# Side-chain swaps in a minibinder against a bacterial peptidase

Target, a bacterial peptidase: MIVKIKHAGLRRFWETEQTKGLNPVWIEKFRRILFALDLAANPTDMDFPGFRLHALKRELAGFYAVDVSGNWRIIFRFEEGNTTDIDLIDYH

Starting binder: DEEEEEEEERRILKKKLLEYLFFLLDAIEEFKENEEEEDEEEEEALEEFKEMYREIRRALKEFKEGEVELEPLIEFVENASEFVEALSQ

Here is the predicted structure of the unmutated complex.
């Protein structure tokens, strides 16, 4: 279950289906990733084709990332079988 | 053990539904790309895809709230599976 979304635009989209402030080309990708995050209980539950799931290191140790487009990623971590601290970042 | 096996089955079924959701989203996007030459049969097919998409989305949200029993979930996944298989022909 999704507990916390840090990114305001993604949070609004998840809660109200409003897309203001989000890249319209990526909306369907966001929808896929958010549905998967809501159902995931562990990292392997996020291993879908095209997501390129991987663990992050250093300052983001404990986070995982999946691909959105280009350098853009959605990052998240697991807490008590739920997904939290969900954010959209430009990873370069 | 029985409860653990039931929870595992629920997770497998939910993952199947999510895979069907992704398949339907791909199909809907393909229809959008060919929008200019749609006829009545294509419009009906697109509406059926959207309806099944909405049903799967609703089921996935209800399941996270713990309101879906295992037997209705199995039946729903079987219906969704038949729908998706028909599209593959």
């Amino acid at each position: 279950m999704i507990v916390k979304i840090k990114h305001a635009g993604l949070r609004r989209f998840w809660e109200t289906e409003q897309t203001k402030g989000l890249n319209p080309v990526w909306i369907e990708k966001f929808r896929r990733i958010l549905f998967a995050l809501d159902l995931a209980a562990n990292p392997t539950d996020m291993d879908f084709p095209g997501f390129r799931l991987h663990a992050l290191k250093r300052e983001l140790a404990g986070f995982y990332a999946v691909d959105v487009s280009g350098n853009w990623r959605i990052i998240f971590r697991f807490e008590e079988g739920n997904t939290t601290d969900i954010d959209l970042i430009d990873y370069h | 053990d029985e409860e653990e096996e039931e929870e595992e089955e629920r997770r497998i079924l939910k993952k199947k539904l999510l895979e069907y959701l992704f398949f339907l989203l791909d199909a809907i996007e393909e229809f959008k790309e060919n929008e200019e030459e749609e006829d009545e049969e294509e419009e009906e097919a697109l509406e059926e895809f959207k309806e099944m998409y909405r049903e799967i989305r609703r089921a996935l949200k209800e399941f996270k709230e713990g309101e879906v029993e295992l037997e209705p979930l199995i039946e729903f996944v079987e219906n969704a599976s038949e729908f998706v298989e028909a599209l593959s022909q």

All complexes described here are computer models, and every binding outcome is a prediction drawn from them, not a measurement.

## The surface around target Phe35, Leu39 and Phe48

Swapping binder leucine 18 to glutamine and arginine 57 to alanine yields a candidate predicted to grip the target less firmly than its parent, the starting design. In the parent, Leu18 rests on target Phe35, Ala36, Leu39 and Phe48, while Arg57 forms a salt bridge with target Glu17. The candidate has no reliable pose, but a polar amide on a greasy surface and a lost charge pair are both plausible costs.

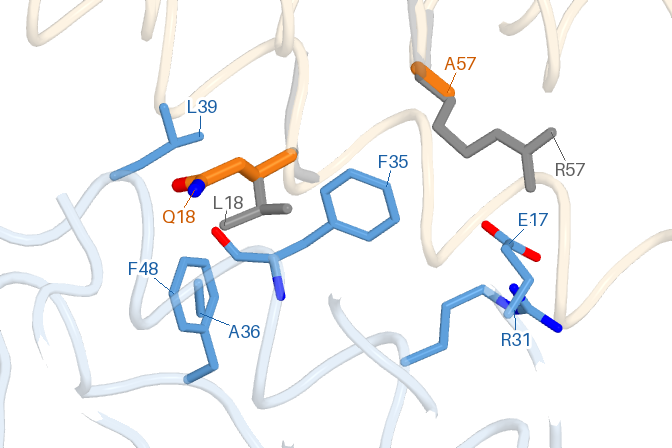
Leucine 18 to glutamine and arginine 57 to alanine, overlaid on the parent's pose near target Glu17, Phe35 and Phe48, with old side chains gray, new ones orange and target residues blue. In every panel, a dashed line is a polar contact in that particular model; some don't hold up in repeat predictions, and the text doesn't count them.

Following lysine 14 to arginine and phenylalanine 23 to lysine, the modeled complex is about equally stable, and the parent stays. Arg14 only grazes target Leu39, which Lys14 leaned on, and binder position 23 makes no lasting contact either way. Binder Arg57 loses its bridge to target Glu17 but also moves away from the like-charged Arg31, effects that may offset each other.

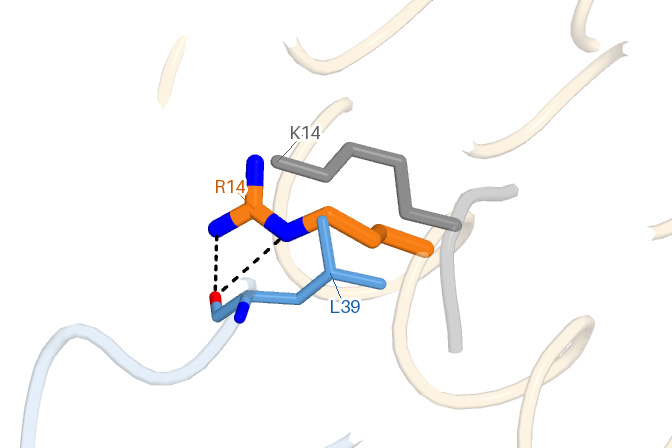
Lysine 14 to arginine beside target Leu39.

With aspartate 26 to glutamine, leucine 60 to tyrosine and lysine 64 to phenylalanine, the candidate likely ranks below the parent as a binder. Its placement is uncertain. The swaps remove the charges behind two salt bridges, binder Asp26 to target Arg32 and binder Lys64 to target Asp38, and tyrosine may be too bulky against target Leu39.

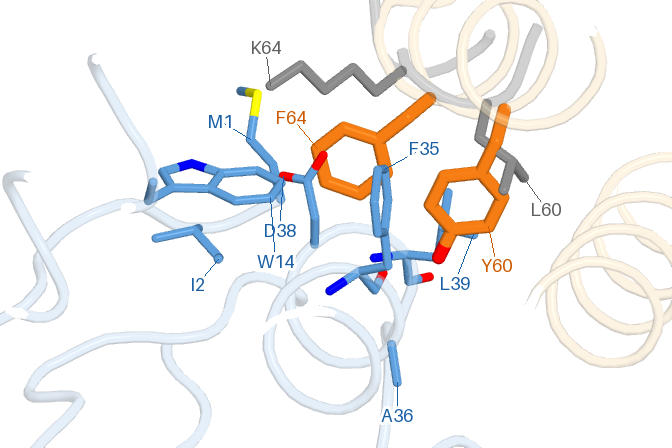
Leucine 60 to tyrosine and lysine 64 to phenylalanine, overlaid on the parent's pose near target Asp38 and Leu39.

Under lysine 14 to arginine, lysine 15 to glutamate and lysine 61 to leucine, predicted binding is impaired, with no dependable pose. Arg14 was tolerated earlier and Lys61 has no regular partner, so suspicion falls on Glu15. It replaces a lysine lying on target Phe48 and could be repelled by target Asp45 and Asp47.

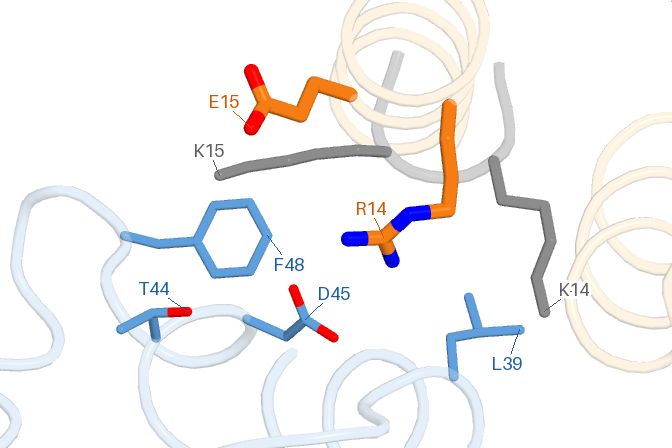
Lysine 14 to arginine and lysine 15 to glutamate near target Leu39, Asp45 and Phe48.

Changing lysine 15 to arginine, arginine 57 to lysine and leucine 60 to isoleucine gives a binder expected to hold the target more firmly. Arg15 stays on target Phe48 and adds a hydrogen bond to the Asp47 backbone. Lys57 keeps target Glu17 and Phe35 as partners without crowding the positive Arg31, and Ile60 still covers target Leu39. The credit cannot be divided, and all three swaps enter the new parent.

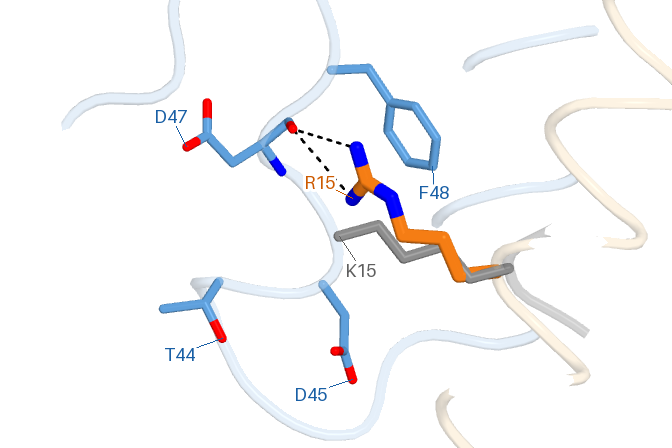
Lysine 15 to arginine beside target Asp47 and Phe48.

## The target helix from Glu28 to Leu39

Following leucine 25 to valine, tyrosine 53 to lysine and lysine 57 to glutamine, the complex is predicted to be far less stable, and its geometry is unresolved. Valine may not reach target Arg31 and Arg32 as Leu25 does, and Gln57 cannot form the salt bridge to target Glu17. Tyr53 only brushes target Arg31 and Phe35, so its part is unclear.

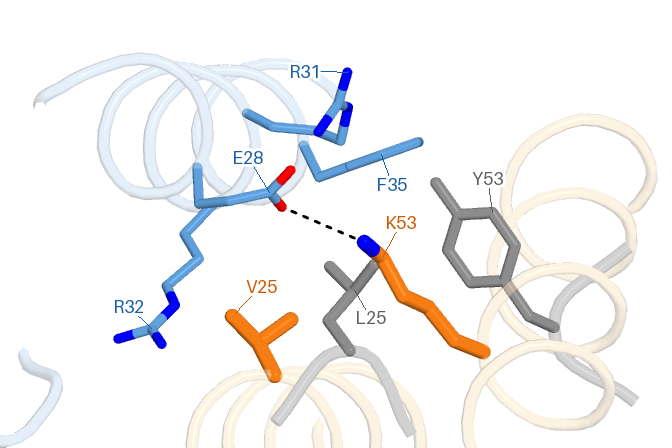
Leucine 25 to valine and tyrosine 53 to lysine near target Arg31, Arg32 and Phe35.

With lysine 14 to histidine and leucine 18 to tyrosine, the candidate likely ranks far below the parent. No trustworthy pose emerges. Leu18 is already enclosed by four target residues, so a ring may not fit, and histidine lacks the reach of the lysine that lies on target Leu39.

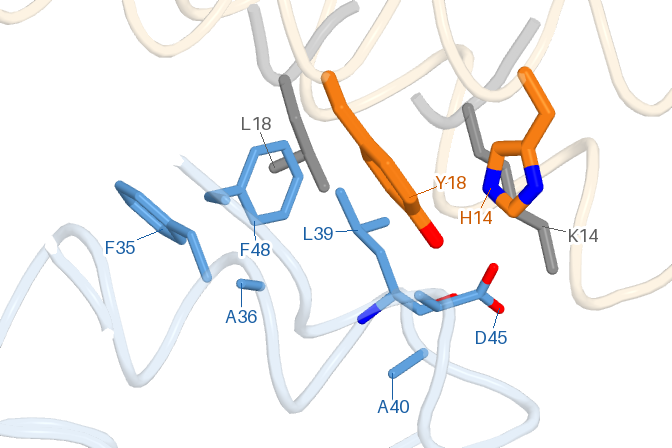
Lysine 14 to histidine and leucine 18 to tyrosine near target Phe35, Leu39 and Phe48.

Under arginine 11 to glutamate, aspartate 26 to glutamate and isoleucine 60 to glutamine, computed binding is severely impaired, and the binder cannot be placed reliably. Glu11 would turn a salt bridge with target Asp45 into repulsion, and Gln60 would set a polar group on target Leu39. Glu26 keeps its charge but may be too long for the pairing with target Arg32.

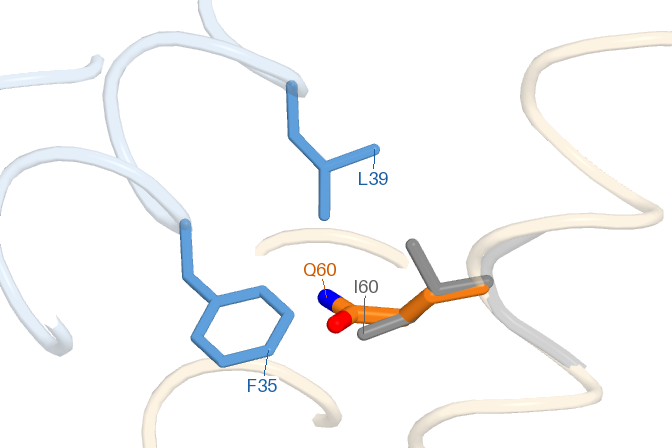
Isoleucine 60 to glutamine, overlaid on the parent's pose near target Phe35 and Leu39.

Swapping glutamate 19 to alanine, phenylalanine 22 to arginine and glutamate 29 to tyrosine yields a much weaker predicted grip, with no settled pose. Glu19 hardly meets the target, but Phe22 nestles against target Arg32, Phe48 and Phe51, and Glu29 pairs with that same arginine. The candidate probably loses both aromatic packing and a salt bridge while bringing a positive charge toward target Arg32.

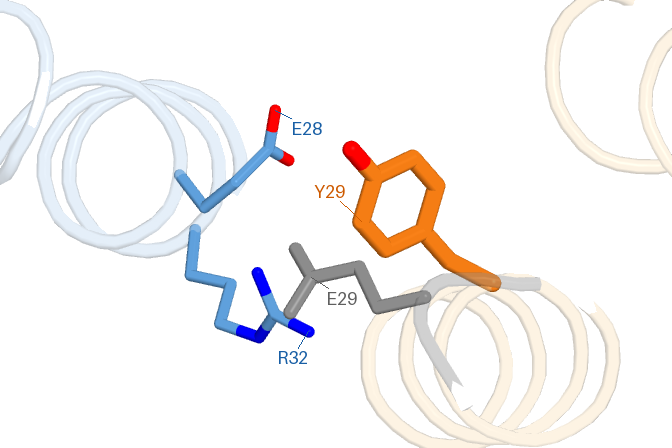
Glutamate 29 to tyrosine, overlaid on the parent's pose near target Glu28 and Arg32.

## The target loop around Asp45 and its neighbors

Following lysine 14 to arginine, leucine 17 to threonine and lysine 61 to phenylalanine, the modeled complex is more stable, and all three swaps are kept. Arg14 now bridges to target Asp45, while Thr17 makes a contact with target Leu39 that Leu17 lacked. Phe61 has no consistent partner. Arg14 brought no gain in earlier candidates, so its value may depend on its neighbors.

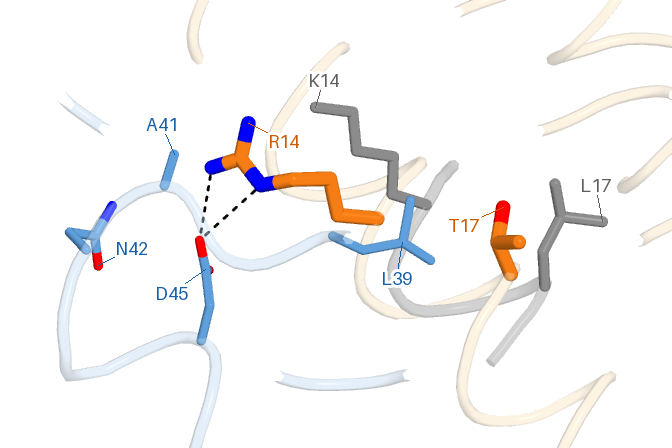
Lysine 14 to arginine and leucine 17 to threonine near target Leu39 and Asp45.

With leucine 18 to alanine and lysine 32 to glutamate, the candidate likely ranks above the parent, which it replaces. Of the leucine's four target partners, Ala18 retains only Phe48, and binder position 32 stays out of contact. Lost packing does not explain a gain. Binder Arg14, however, now lies against target Ala41 and Asp45, so the smaller residue may let the helix settle differently.

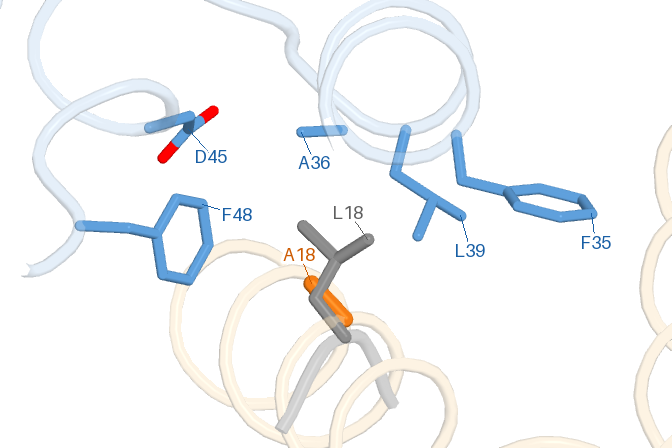
Leucine 18 to alanine near target Phe35, Leu39 and Phe48.

Under arginine 14 to lysine, tyrosine 53 to tryptophan and lysine 64 to arginine, predicted binding is greatly impaired and the pose is uncertain. Although charge is conserved, lysine may not reproduce the fit of Arg14 along target Ala40, Ala41 and Asp45. The larger Trp53 and Arg64 might also disturb contacts with target Phe35 and Asp38, respectively.

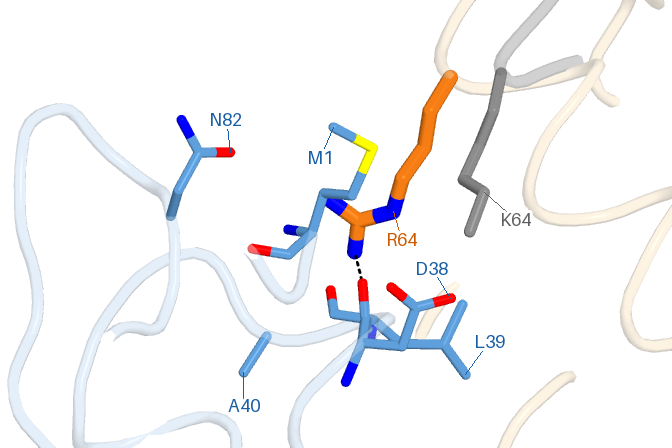
Lysine 64 to arginine near target Met1 and Asp38.

Changing arginine 14 to tyrosine, phenylalanine 22 to tryptophan and glutamate 29 to glutamine gives a binder expected to grip far less firmly. The model finds no convincing placement. Two charges that pair with target Asp45 and Arg32 disappear, and tryptophan may overfill the site beside target Phe48 and Phe51.

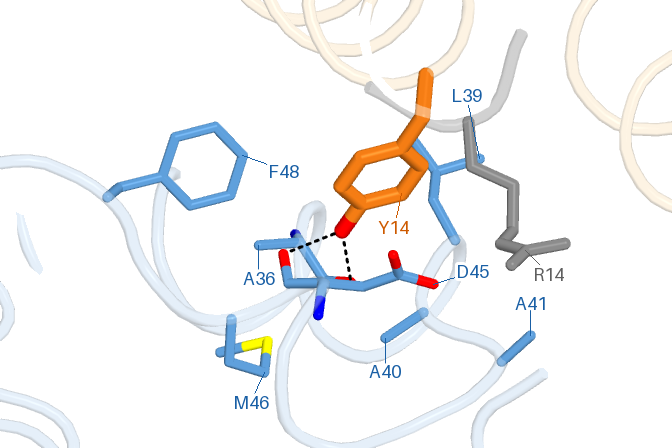
Arginine 14 to tyrosine near target Ala40, Ala41 and Asp45.

## The central face and its charged borders

Following aspartate 26 to glutamate, tyrosine 53 to threonine and isoleucine 60 to alanine, the computed complex is much less stable, without a well-defined pose. Thr53 and Ala60 are probably too short to cover target Phe35 and Leu39 as their predecessors do. Glu26 again alters the reach toward target Arg32.

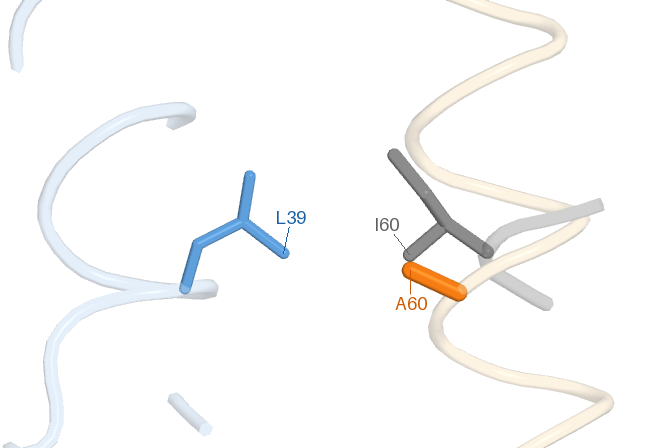
Isoleucine 60 to alanine beside target Leu39.

With leucine 25 to isoleucine and aspartate 26 to glutamine, the candidate likely ranks far below the parent, and its docking is unresolved. Gln26 gives up the salt bridge to target Arg32. Isoleucine, like the valine tried earlier, branches close to the backbone and may fit poorly against target Arg31 and Arg32.

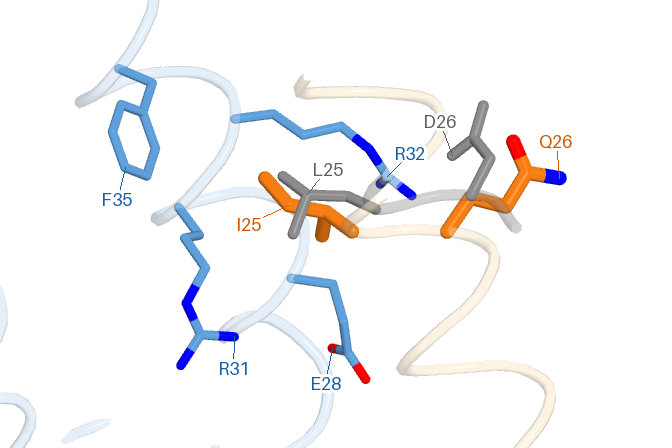
Leucine 25 to isoleucine and aspartate 26 to glutamine near target Arg31 and Arg32.

Under arginine 14 to histidine, arginine 15 to tyrosine and glutamate 29 to leucine, predicted binding is sharply impaired. No pose is credible, but the swaps presumably cost the salt bridges to target Asp45 and Arg32 and the hydrogen bond to the target Asp47 backbone.

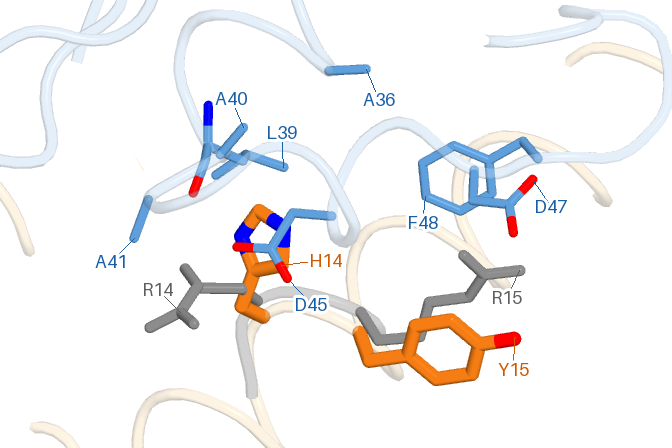
Arginine 14 to histidine and arginine 15 to tyrosine near target Asp45, Asp47 and Phe48.

Swapping tyrosine 53 to arginine and phenylalanine 76 to tyrosine yields a firmer predicted grip, and both swaps are kept. Arg53 preserves the contact with target Phe35 and adds a salt bridge to target Glu17, despite lying near the positive Arg31. Binder Ile56 gains target Phe35, and binder Lys57 hydrogen-bonds to the target Trp14 backbone, although binder Lys64 loses its bridge to target Asp38. Tyr76 makes no steady contact, so Arg53 is the likelier cause.

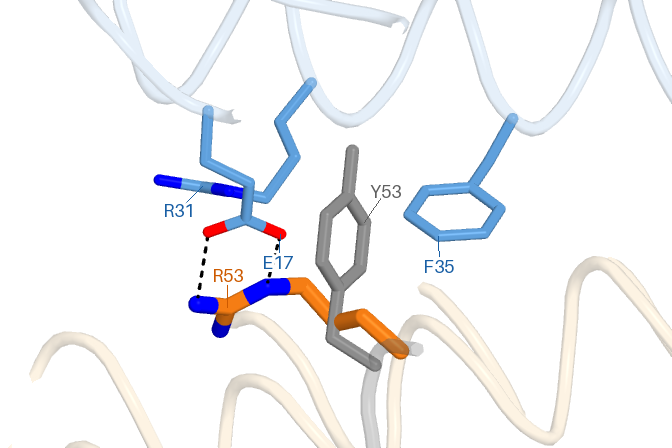
Tyrosine 53 to arginine near target Glu17, Arg31 and Phe35, with the earlier binder overlaid on the new pose.

## The whole interface

This last candidate is the best overall, with a confidently modeled interface and far better predicted binding than the starting design.

Final binder: DEEEEEEEERRILRRKTAEYLFFLLDAIEEFEENEEEEDEEEEEALEEFKEMRREIKRAIFEFKEGEVELEPLIEYVENASEFVEALSQ

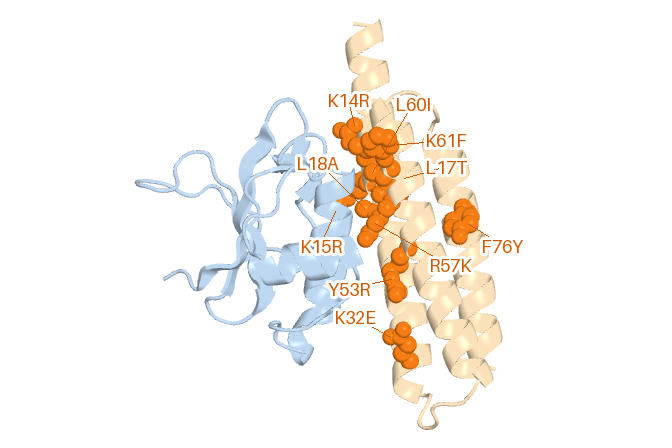
The final complex, with the target pale blue, the binder pale orange and side chains that differ from the start as orange spheres.

Because swaps were made in groups, preferences at single positions are inferences. The predictions favor close-fitting nonpolar cover from the binder: Phe22 against target Phe48 and Phe51, Leu25 along target Arg31 and Arg32, Ile56 on target Phe35, and Ile60 with Thr17 on target Leu39. At binder position 18, a small alanine suffices.

Around this core, they favor matched charges and hydrogen bonds. Binder Arg14 serves target Asp45, Arg15 the target Asp47 backbone, and Arg53 target Glu17, with binder Lys57 and Lys64 bonding to the target backbone. Binder Asp26 and Glu29 both pair with target Arg32.

The predictions disfavor acids at binder positions 11 and 15, larger side chains at 18 and 22, bulky, polar or very small ones at 60, and loss of the acids at 26 and 29. Even conservative swaps at 25 and 26 appear only in poorer candidates, suggesting that length and shape matter here as well as charge.